Client: The target is a bacterial (P)ppGpp synthase/HD superfamily hydrolase.

Target sequence: MIVETAKAIARKYHQGQADKARVDYFSGHLTAVASQFHDNELAKAIAYLHDIIEDCDIAPKQLESELMAGGITEQKASTISRVVQLLTKPDVDYFAYLETVKADPLAKVVKLADLTHNMDRSRLNSVSEKDEMRLAKYAKAYAFLTDRHNNPQPTP

Starting minibinder: DEDDDDDDDDEIDDKIVILMRKILVALAEMLQKAEEEADDEESSGRARIIRSILGMFEEYFWLFVRRVRRRRRGRDFR

The two are predicted to dock like this:
């Protein structure tokens, strides 16, 4: 129910969109990120929807309304819409953005799945120096999101 | 008067966006706790109020970010 509704909405709004490699965005990137989730239906639904606000200029209220029209409870629709909005990168410092993603457990796990797909070298025909720099940025982002330790301060 | 202060406005806007994202996370945590503690009409009412505030704040945040994006995109076309 939840995943089926989210999948249908994502397919509708991303229809005709492709990534930089000319691969269909829904069946390519969105499905690859969503396929990393098996038992967490909220995370899987969010994975299908995680770029919909950025790429399709849909308001969170509109997304919430469409989720409820598909039979999702108000509480779960609100949660999905909020987490998708948190995952939508504003034009600010990247690590300031990641800090708030890390603070939301659902946003965090979906962003980790997104980074995992983006770091998949098998998607590239060849790996340029620019690609290596981008992969290094993704690896740093992944390490930041998974870091459970405070930075230790040496005592004088 | 004579200085273009677009860079100062962008820095202020960026700080507001970061702050609003932190507030959004804090409101979501407050809602979760209120929903877990709701066991009568009064406490269920508090959860509904927090949910309403969160919903309004999400809408304002989206509008603010969209307005900043449109303003910056408009400058690129000048």
């Amino acid at each position: 129910m939840i995943v089926e509704t989210a999948k249908a909405i994502a397919r509708k709004y991303h229809q005709g969109q492709a990534d930089k490699a000319r691969v269909d965005y829904f069946s390519g990137h969105l499905t690859a990120v969503a396929s990393q989730f098996h038992d967490n239906e909220l995370a899987k639904a969010i994975a299908y929807l995680h770029d919909i606000i950025e790429d399709c200029d849909i308001a969170p209220k509109q997304l919430e309304s469409e989720l409820m029209a598909g039979g999702i409870t108000e509480q779960k629709a609100s949660t999905i819409s909020r987490v998708v909005q948190l995952l939508t990168k504003p034009d600010v410092d990247y690590f300031a953005y990641l800090e708030t993603v890390k603070a939301d457990p659902l946003a965090k796990v979906v962003k980790l799945a997104d980074l995992t797909h983006n770091m998949d070298r098998s998607r590239l025909n060849s790996v340029s120096e620019k690609d290596e720099m981008r992969l290094a940025k993704y690896a740093k982002a992944y390490a930041f999101l998974t870091d459970r330790h405070n930075n230790p301060q040496p005592t004088p | 008067d004579e200085d273009d202060d677009d860079d100062d406005d962008d820095e202020i806007d960026d700080k507001i966006v970061i702050l609003m994202r932190k507030i959004l996370v804090a409101l979501a945590e407050m809602l979760q706790k209120a929903e877990e503690e709701a066991d009568d009409e009064e406490s269920s009412g508090r959860a509904r109020i927090i949910r309403s505030i969160l919903g309004m704040f999400e809408e304002y945040f989206w509008l603010f970010v969209r307005r900043v994006r449109r303003r910056r995109r408009g400058r690129d076309f000048r």

Consultant: All structures and binding outcomes here are computational predictions, not measurements.

Client: Do E29H and E59A together disrupt the binder's association with the target?

Consultant: No, association is predicted to improve. Position 29, in the binder's first helix, trades a faint contact with target Ala103 for an equally faint one with Gln153. Position 59, in the second helix, has no lasting contact before or after. Both changes remove negative charge, but the contacts don't explain the gain. This mutant becomes the parent sequence.

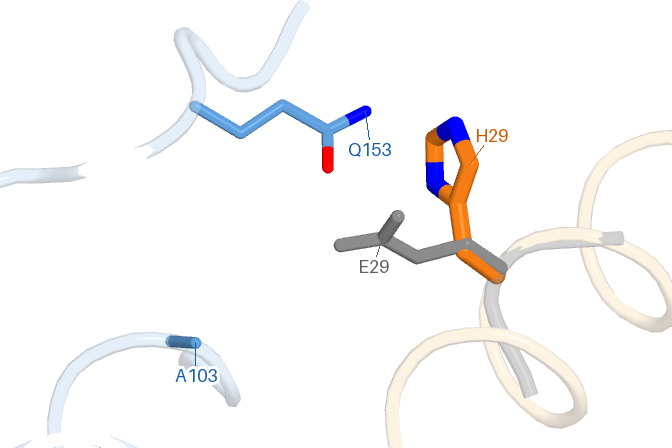
E29H near target Ala103 and Gln153, with the old side chain in gray, the new one in orange and target residues in blue. Here and below, any dashes link polar atoms that lie close in one sampled model; the text counts only contacts that most of the models share.

Client: Do D14E, L24F and R51Q make it a weaker binder?

Consultant: Yes, weaker in the model. Binder Glu14 keeps the contact with target Val92 and adds a hydrogen bond to the Asp93 backbone, while Phe24 adds target Gln85 to its neighbours Arg82 and Leu86. However, Gln51 only grazes target Glu74, which the arginine rested against, and binder Leu54 and Glu58 lose hold of target Arg82. Those losses may outweigh the additions, so the parent stays.

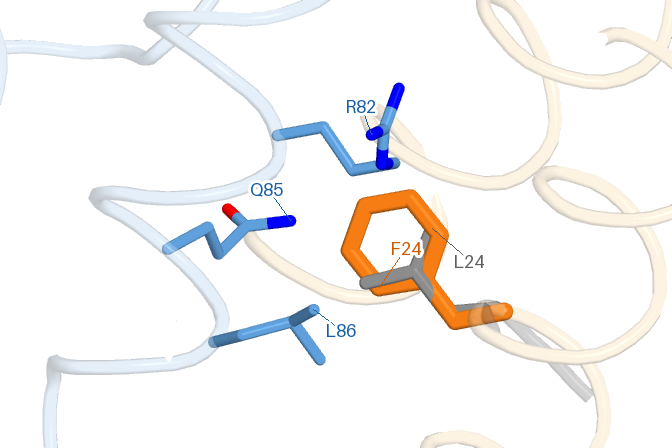
L24F beside target Arg82, Gln85 and Leu86.

Client: Does F61K reduce affinity for the target?

Consultant: Yes, it reduces predicted affinity. The ring of binder Phe61 lies against target Gln85, and lysine replaces that packing with a hydrogen bond to the same residue. A bond from a flexible, charged side chain apparently doesn't repay the loss of a broad nonpolar face. Phe61 stays.

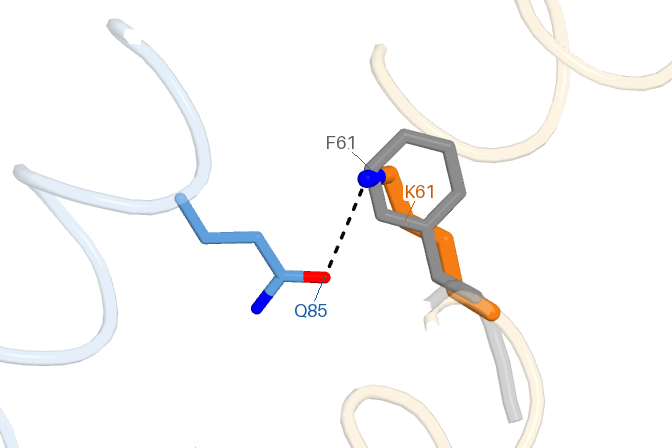
F61K beside target Gln85.

Client: Do K22Y, L54W and W62M disrupt association?

Consultant: Yes, severely: the model finds no reliable bound arrangement. In the parent, binder Lys22 only brushes target Glu99 and Thr100, Leu54 meets target Arg82, and Trp62 covers the target loop at Ile58, Ala59 and Pro60. Extra bulk at 54 or the missing ring at 62 could be responsible, but this mutant can't separate them.

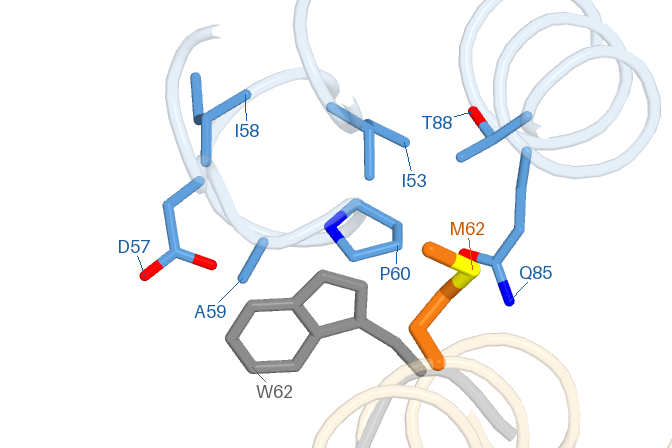
W62M laid onto the parent's pose, near target Ile58, Ala59 and Pro60.

Client: Does E58N make it a weaker binder?

Consultant: No, a stronger one, by prediction. Binder Glu58 rests against target Arg82 and makes a backbone hydrogen bond with Gln85. Asparagine keeps that bond and adds hydrogen bonds to target Ser81 and Gln85. Its short, neutral amide can both donate and accept, which seems to suit these polar neighbours. It also removes a negative charge that lies near target Glu64 in the starting design. This is the new parent sequence.

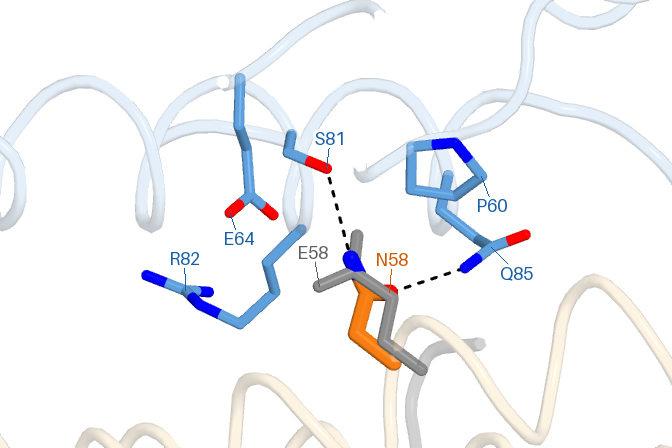
E58N among target Glu64, Ser81, Arg82 and Gln85.

Client: Does R21Y reduce affinity?

Consultant: Yes, predicted affinity falls sharply, and the binder has no dependable placement. Binder Arg21, in the first helix, lies against target Leu86, Tyr97 and Thr100, hydrogen bonding to Thr100 and to the backbones of the other two. Tyrosine's rigid ring and lone hydroxyl probably can't reproduce what a long chain tipped with several donors does. Because this change comes alone, it is direct evidence for keeping Arg21.

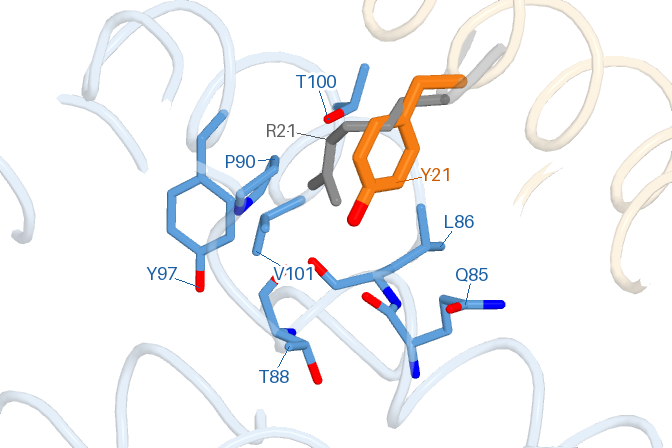
R21Y laid onto the parent's pose, near target Leu86, Tyr97 and Thr100.

Client: Do R21V and F61G disrupt association?

Consultant: Yes, the predicted disruption is severe, with no credible complex. Valine has neither the reach nor the donors that binder Arg21 offers target Leu86, Tyr97 and Thr100. Glycine removes the ring against target Gln85 and may loosen the second helix. Each position has already suffered from a single change, so both could contribute.

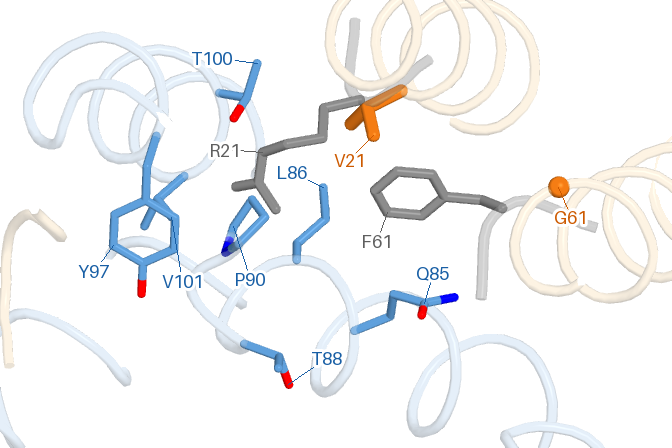
R21V and F61G laid onto the parent's pose, near target Gln85, Leu86, Tyr97 and Thr100.

Client: Do V17T, E35H and W62N make it a weaker binder?

Consultant: Yes, far weaker in the prediction, which settles on no clear pose. Binder Val17 sits against target Pro90 and Val92, where threonine would bring a hydroxyl into a nonpolar contact. Asn62 offers much less surface than tryptophan to target Ile58, Ala59 and Pro60. Binder Glu35 has no stable partner in the parent, so the other two changes are the likelier causes.

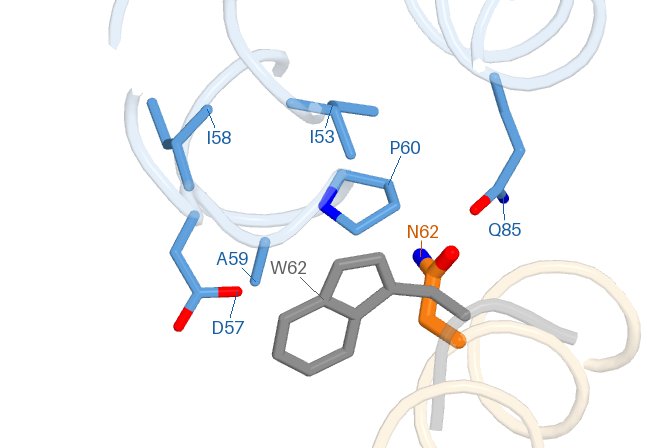
W62N laid onto the parent's pose, near target Ile58, Ala59 and Pro60.

Client: Do K22L, A28P and R69F reduce affinity?

Consultant: Yes, the expected drop is large, and the docking becomes uncertain. Binder Lys22 hardly reaches target Thr100, but Ala28 sits against target Arg82, and Arg69 forms a salt bridge with target Glu54. Proline could kink the first helix, and phenylalanine can't make that bridge. Either might account for the result.

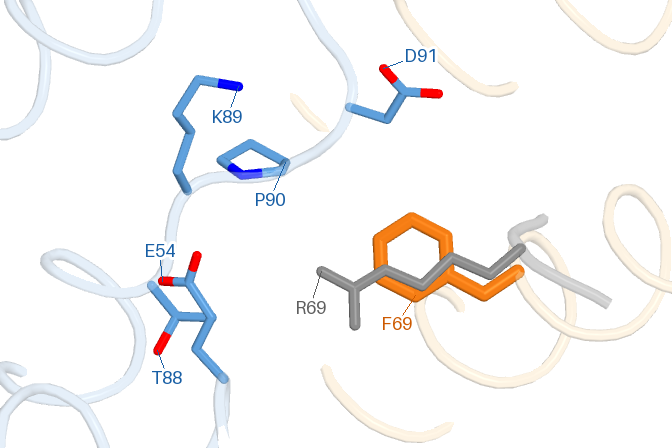
R69F near target Glu54, Lys89 and Pro90.

Client: Do A28Q and W62F disrupt association?

Consultant: Yes, heavily, with no trustworthy binding mode predicted. Glutamine needs more room than binder Ala28 takes up against target Arg82. Phenylalanine keeps an aromatic ring at 62, but a smaller one to cover target Ile58, Ala59 and Pro60. Crowding at one site or reduced coverage at the other is plausible.

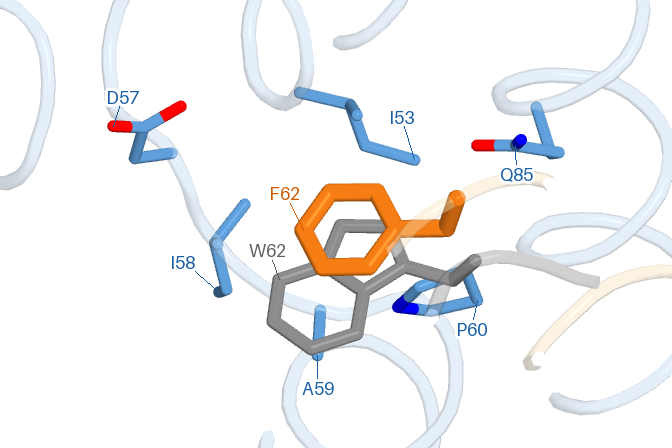
W62F near target Ile58, Ala59 and Pro60.

Client: Do I18L, A59E and W62Y make it a weaker binder?

Consultant: No, it is predicted to be stronger. Binder Leu18 touches target Val92 and Ala96, as isoleucine did. Binder Ala59 touches target Lys61 in this parent, and the restored glutamate adds a hydrogen bond to that residue's backbone. Binder Tyr62 still covers target Ile58, Ala59 and Pro60, reaches Ile53, and hydrogen bonds to both the side chain and backbone of Asp57.

A ring with a hydroxyl seems well matched to a nonpolar patch with an acidic edge, though tyrosine can't take sole credit. Elsewhere, binder Leu24 gains contact with target Gln85, and Arg51 with target Glu74 and Ser78. All three changes enter the parent sequence.

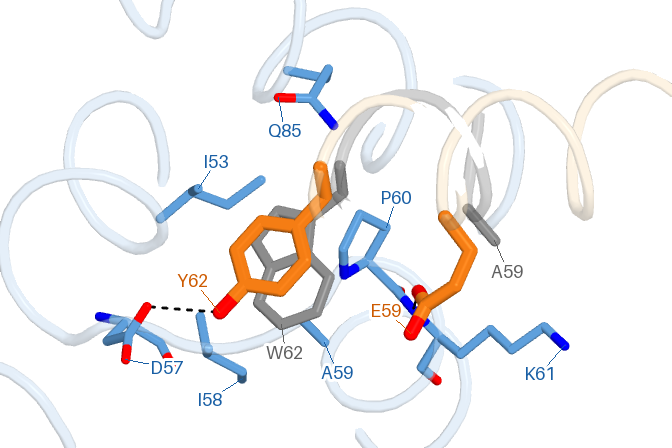
W62Y and A59E beside target Ile53, Asp57, Pro60 and Lys61.

Client: Do A28Y, R51L and E59Q reduce affinity?

Consultant: Yes, computed affinity is much lower. Binder Tyr28 still meets target Arg82, and Gln59 keeps glutamate's contacts with target Lys61. Leu51 stays against target Glu74 and Gln75 but loses Ser78, along with the positive charge beside Glu74. Further away, binder Asn58 loses a hydrogen bond to target Gln85, and Val65 leaves target Pro90, suggesting that the second helix sits less well.

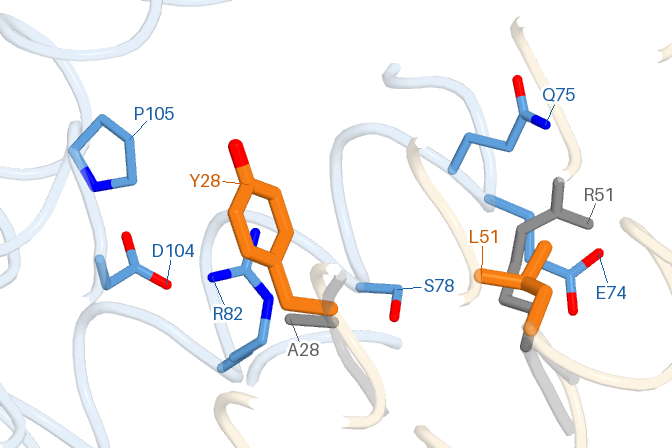
R51L and A28Y near target Glu74, Gln75, Ser78 and Arg82.

Client: Do L24Q and R72Y disrupt association?

Consultant: Yes, greatly, and the model can't place the binder with confidence. Binder Leu24 nestles against target Arg82, Gln85 and Leu86, where a polar amide may be a poor substitute. Binder Arg72 hydrogen bonds to the backbone of target Asp91, which tyrosine may be unable to reach in the same way. Their shares of the loss are unknown.

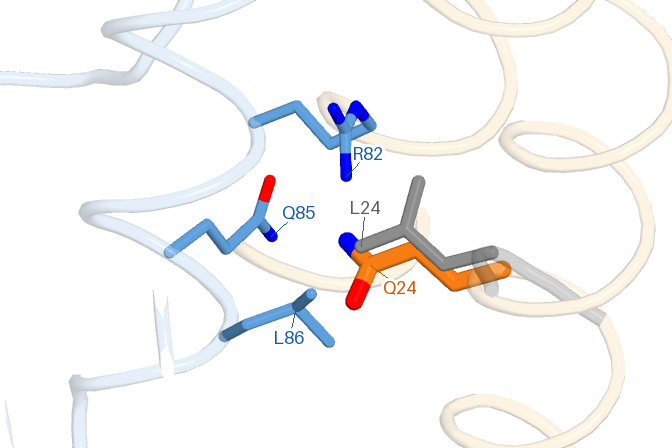
L24Q beside target Arg82, Gln85 and Leu86.

Client: Does D7A make it a weaker binder?

Consultant: No, predicted binding is essentially unchanged. Position 7 lies in the binder's acidic opening stretch, and neither side chain holds a contact with the target. Removing this charge brings no clear benefit, so the parent keeps Asp7.

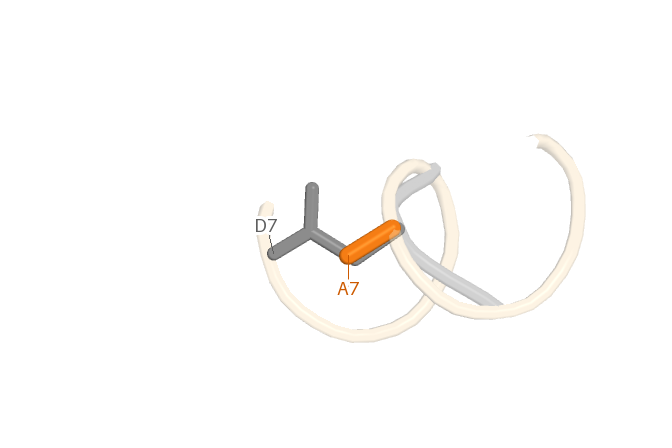
D7A, with no target residue near enough to draw.

Client: Do L24F, R51V and Y62M reduce affinity?

Consultant: Yes, steeply in the model, which yields no convincing complex. Phe24 adds bulk against target Arg82, Gln85 and Leu86, and Val51 lacks arginine's length and charge beside target Glu74, Gln75 and Ser78. Met62 gives up both the ring and the hydroxyl facing target Asp57. L24F and Met62 each appear in an earlier unfavorable mutant, but never alone.

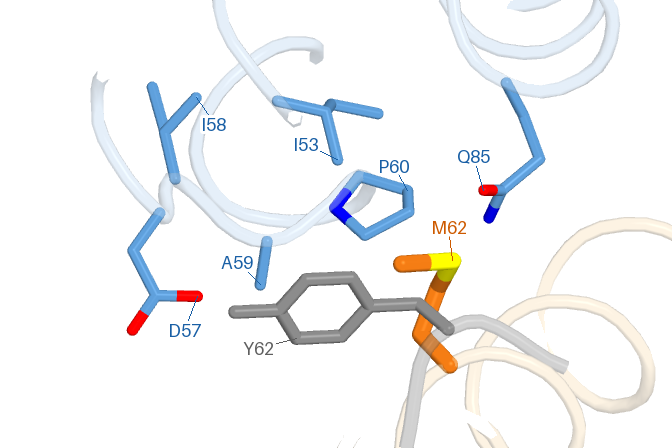
Y62M laid onto the parent's pose, near target Ile53, Asp57 and Pro60.

Client: Do D14F, R21L and R66Y disrupt association?

Consultant: Yes, modelled association is much poorer. Binder Leu21 still touches target Pro90 and Thr100, but loses Leu86, Tyr97 and all of arginine's hydrogen bonds. Tyr66 gives up the salt bridge to target Asp57, and Phe14 contacts target Asp91 in place of Val92. Binder Arg72 gains a salt bridge to Asp91, but Leu18, Leu24 and Asn58 lose contacts. This fits the idea that nonpolar contact alone isn't enough at 21.

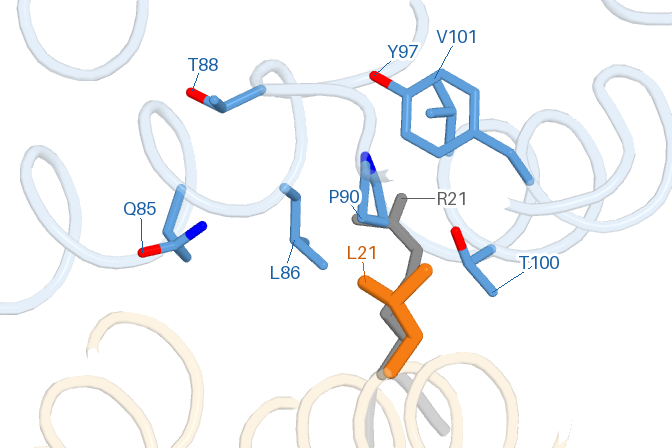
R21L among target Leu86, Pro90, Tyr97 and Thr100.

Client: Do V17F and R21W make it a weaker binder?

Consultant: Yes, far weaker by prediction, with no well-defined pose. Phenylalanine may crowd the spot where binder Val17 meets target Pro90 and Val92. Tryptophan is bulky and has only one side-chain donor, so it probably can't replace binder Arg21's bonds to target Leu86, Tyr97 and Thr100. The same shortcoming would apply to tyrosine, valine and leucine there.

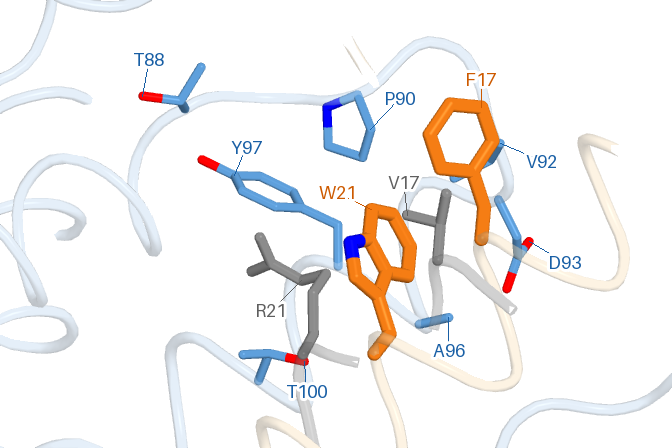
R21W and V17F near target Pro90, Val92, Tyr97 and Thr100.

Client: Does V65M reduce affinity?

Consultant: No, it leaves predicted affinity about as it is. Both side chains rest against target Pro90, so this spot seems to tolerate a longer nonpolar residue. Binder Arg72 gains a salt bridge with target Asp91 while Arg69 loses its bridge with target Glu54, and these may offset each other. The parent keeps Val65.

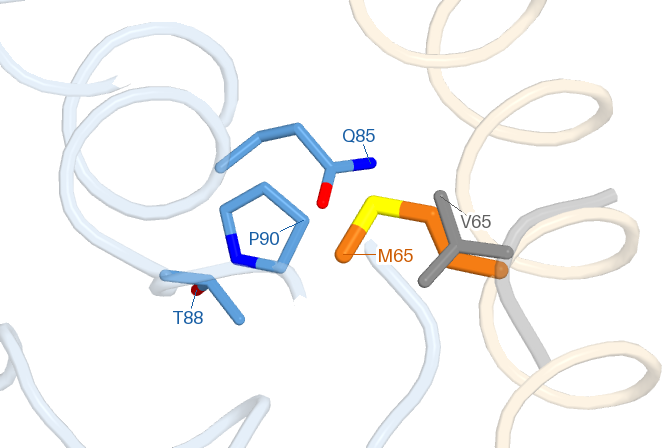
V65M beside target Pro90.

Client: Do E35Q and F61W disrupt association?

Consultant: Yes, the predicted loss is large. Binder position 35 only skims target Gln75 either way. Trp61 keeps target Gln85 and reaches Leu86, but binder Arg21 loses its bond to the target Tyr97 backbone, Leu24 loses Gln85, and Arg51 loses Glu74. The larger ring may nudge both helices out of place, though it isn't tested alone. The parent stays.

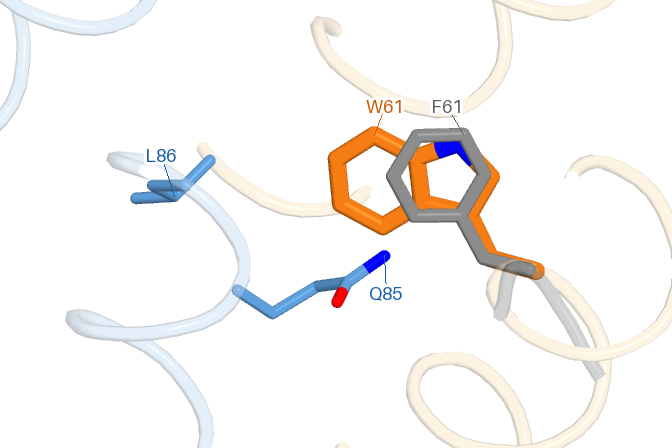
F61W beside target Gln85 and Leu86.

Client: Which design is best overall?

Consultant: The one carrying I18L, E29H, E58N and W62Y, with position 59 back at its original glutamate. It has a confidently modelled interface and is predicted to bind far better than the start.

Final sequence: DEDDDDDDDDEIDDKIVLLMRKILVALAHMLQKAEEEADDEESSGRARIIRSILGMFNEYFYLFVRRVRRRRRGRDFR

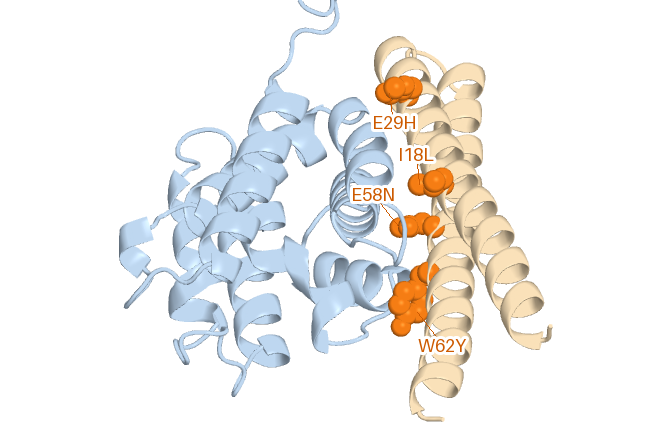
The final complex, with the target in pale blue, the binder in pale orange and side chains that differ from the start as orange spheres.

Client: What does this target want from a binder?

Consultant: On the binder's first helix, the predictions favor Arg21, bonding to target Leu86, Tyr97 and Thr100. Around it they favor modest nonpolar side chains: Val17 and Leu18 by target Val92, Leu24 and Val25 against Leu86, and a small Ala28 against Arg82.

On the second helix, they favor a neutral Asn58 for target Ser81 and Gln85, Phe61 against Gln85, and Tyr62 over the loop from Asp57 to Pro60. Binder arginines 51, 66, 69 and 72 face target Glu74, Asp57, Glu54 and Asp91, respectively. The evidence is most direct for 21, 58 and 61, which are each changed alone, while 7 and 65 tolerate the changes tried.

The predictions argue against replacing Arg21 or Phe61. More tentatively, since those changes come in groups, they argue against enlarging 28, making 17 or 24 polar, losing the aromatic ring at 62, or stripping the arginines that face the target's acidic residues.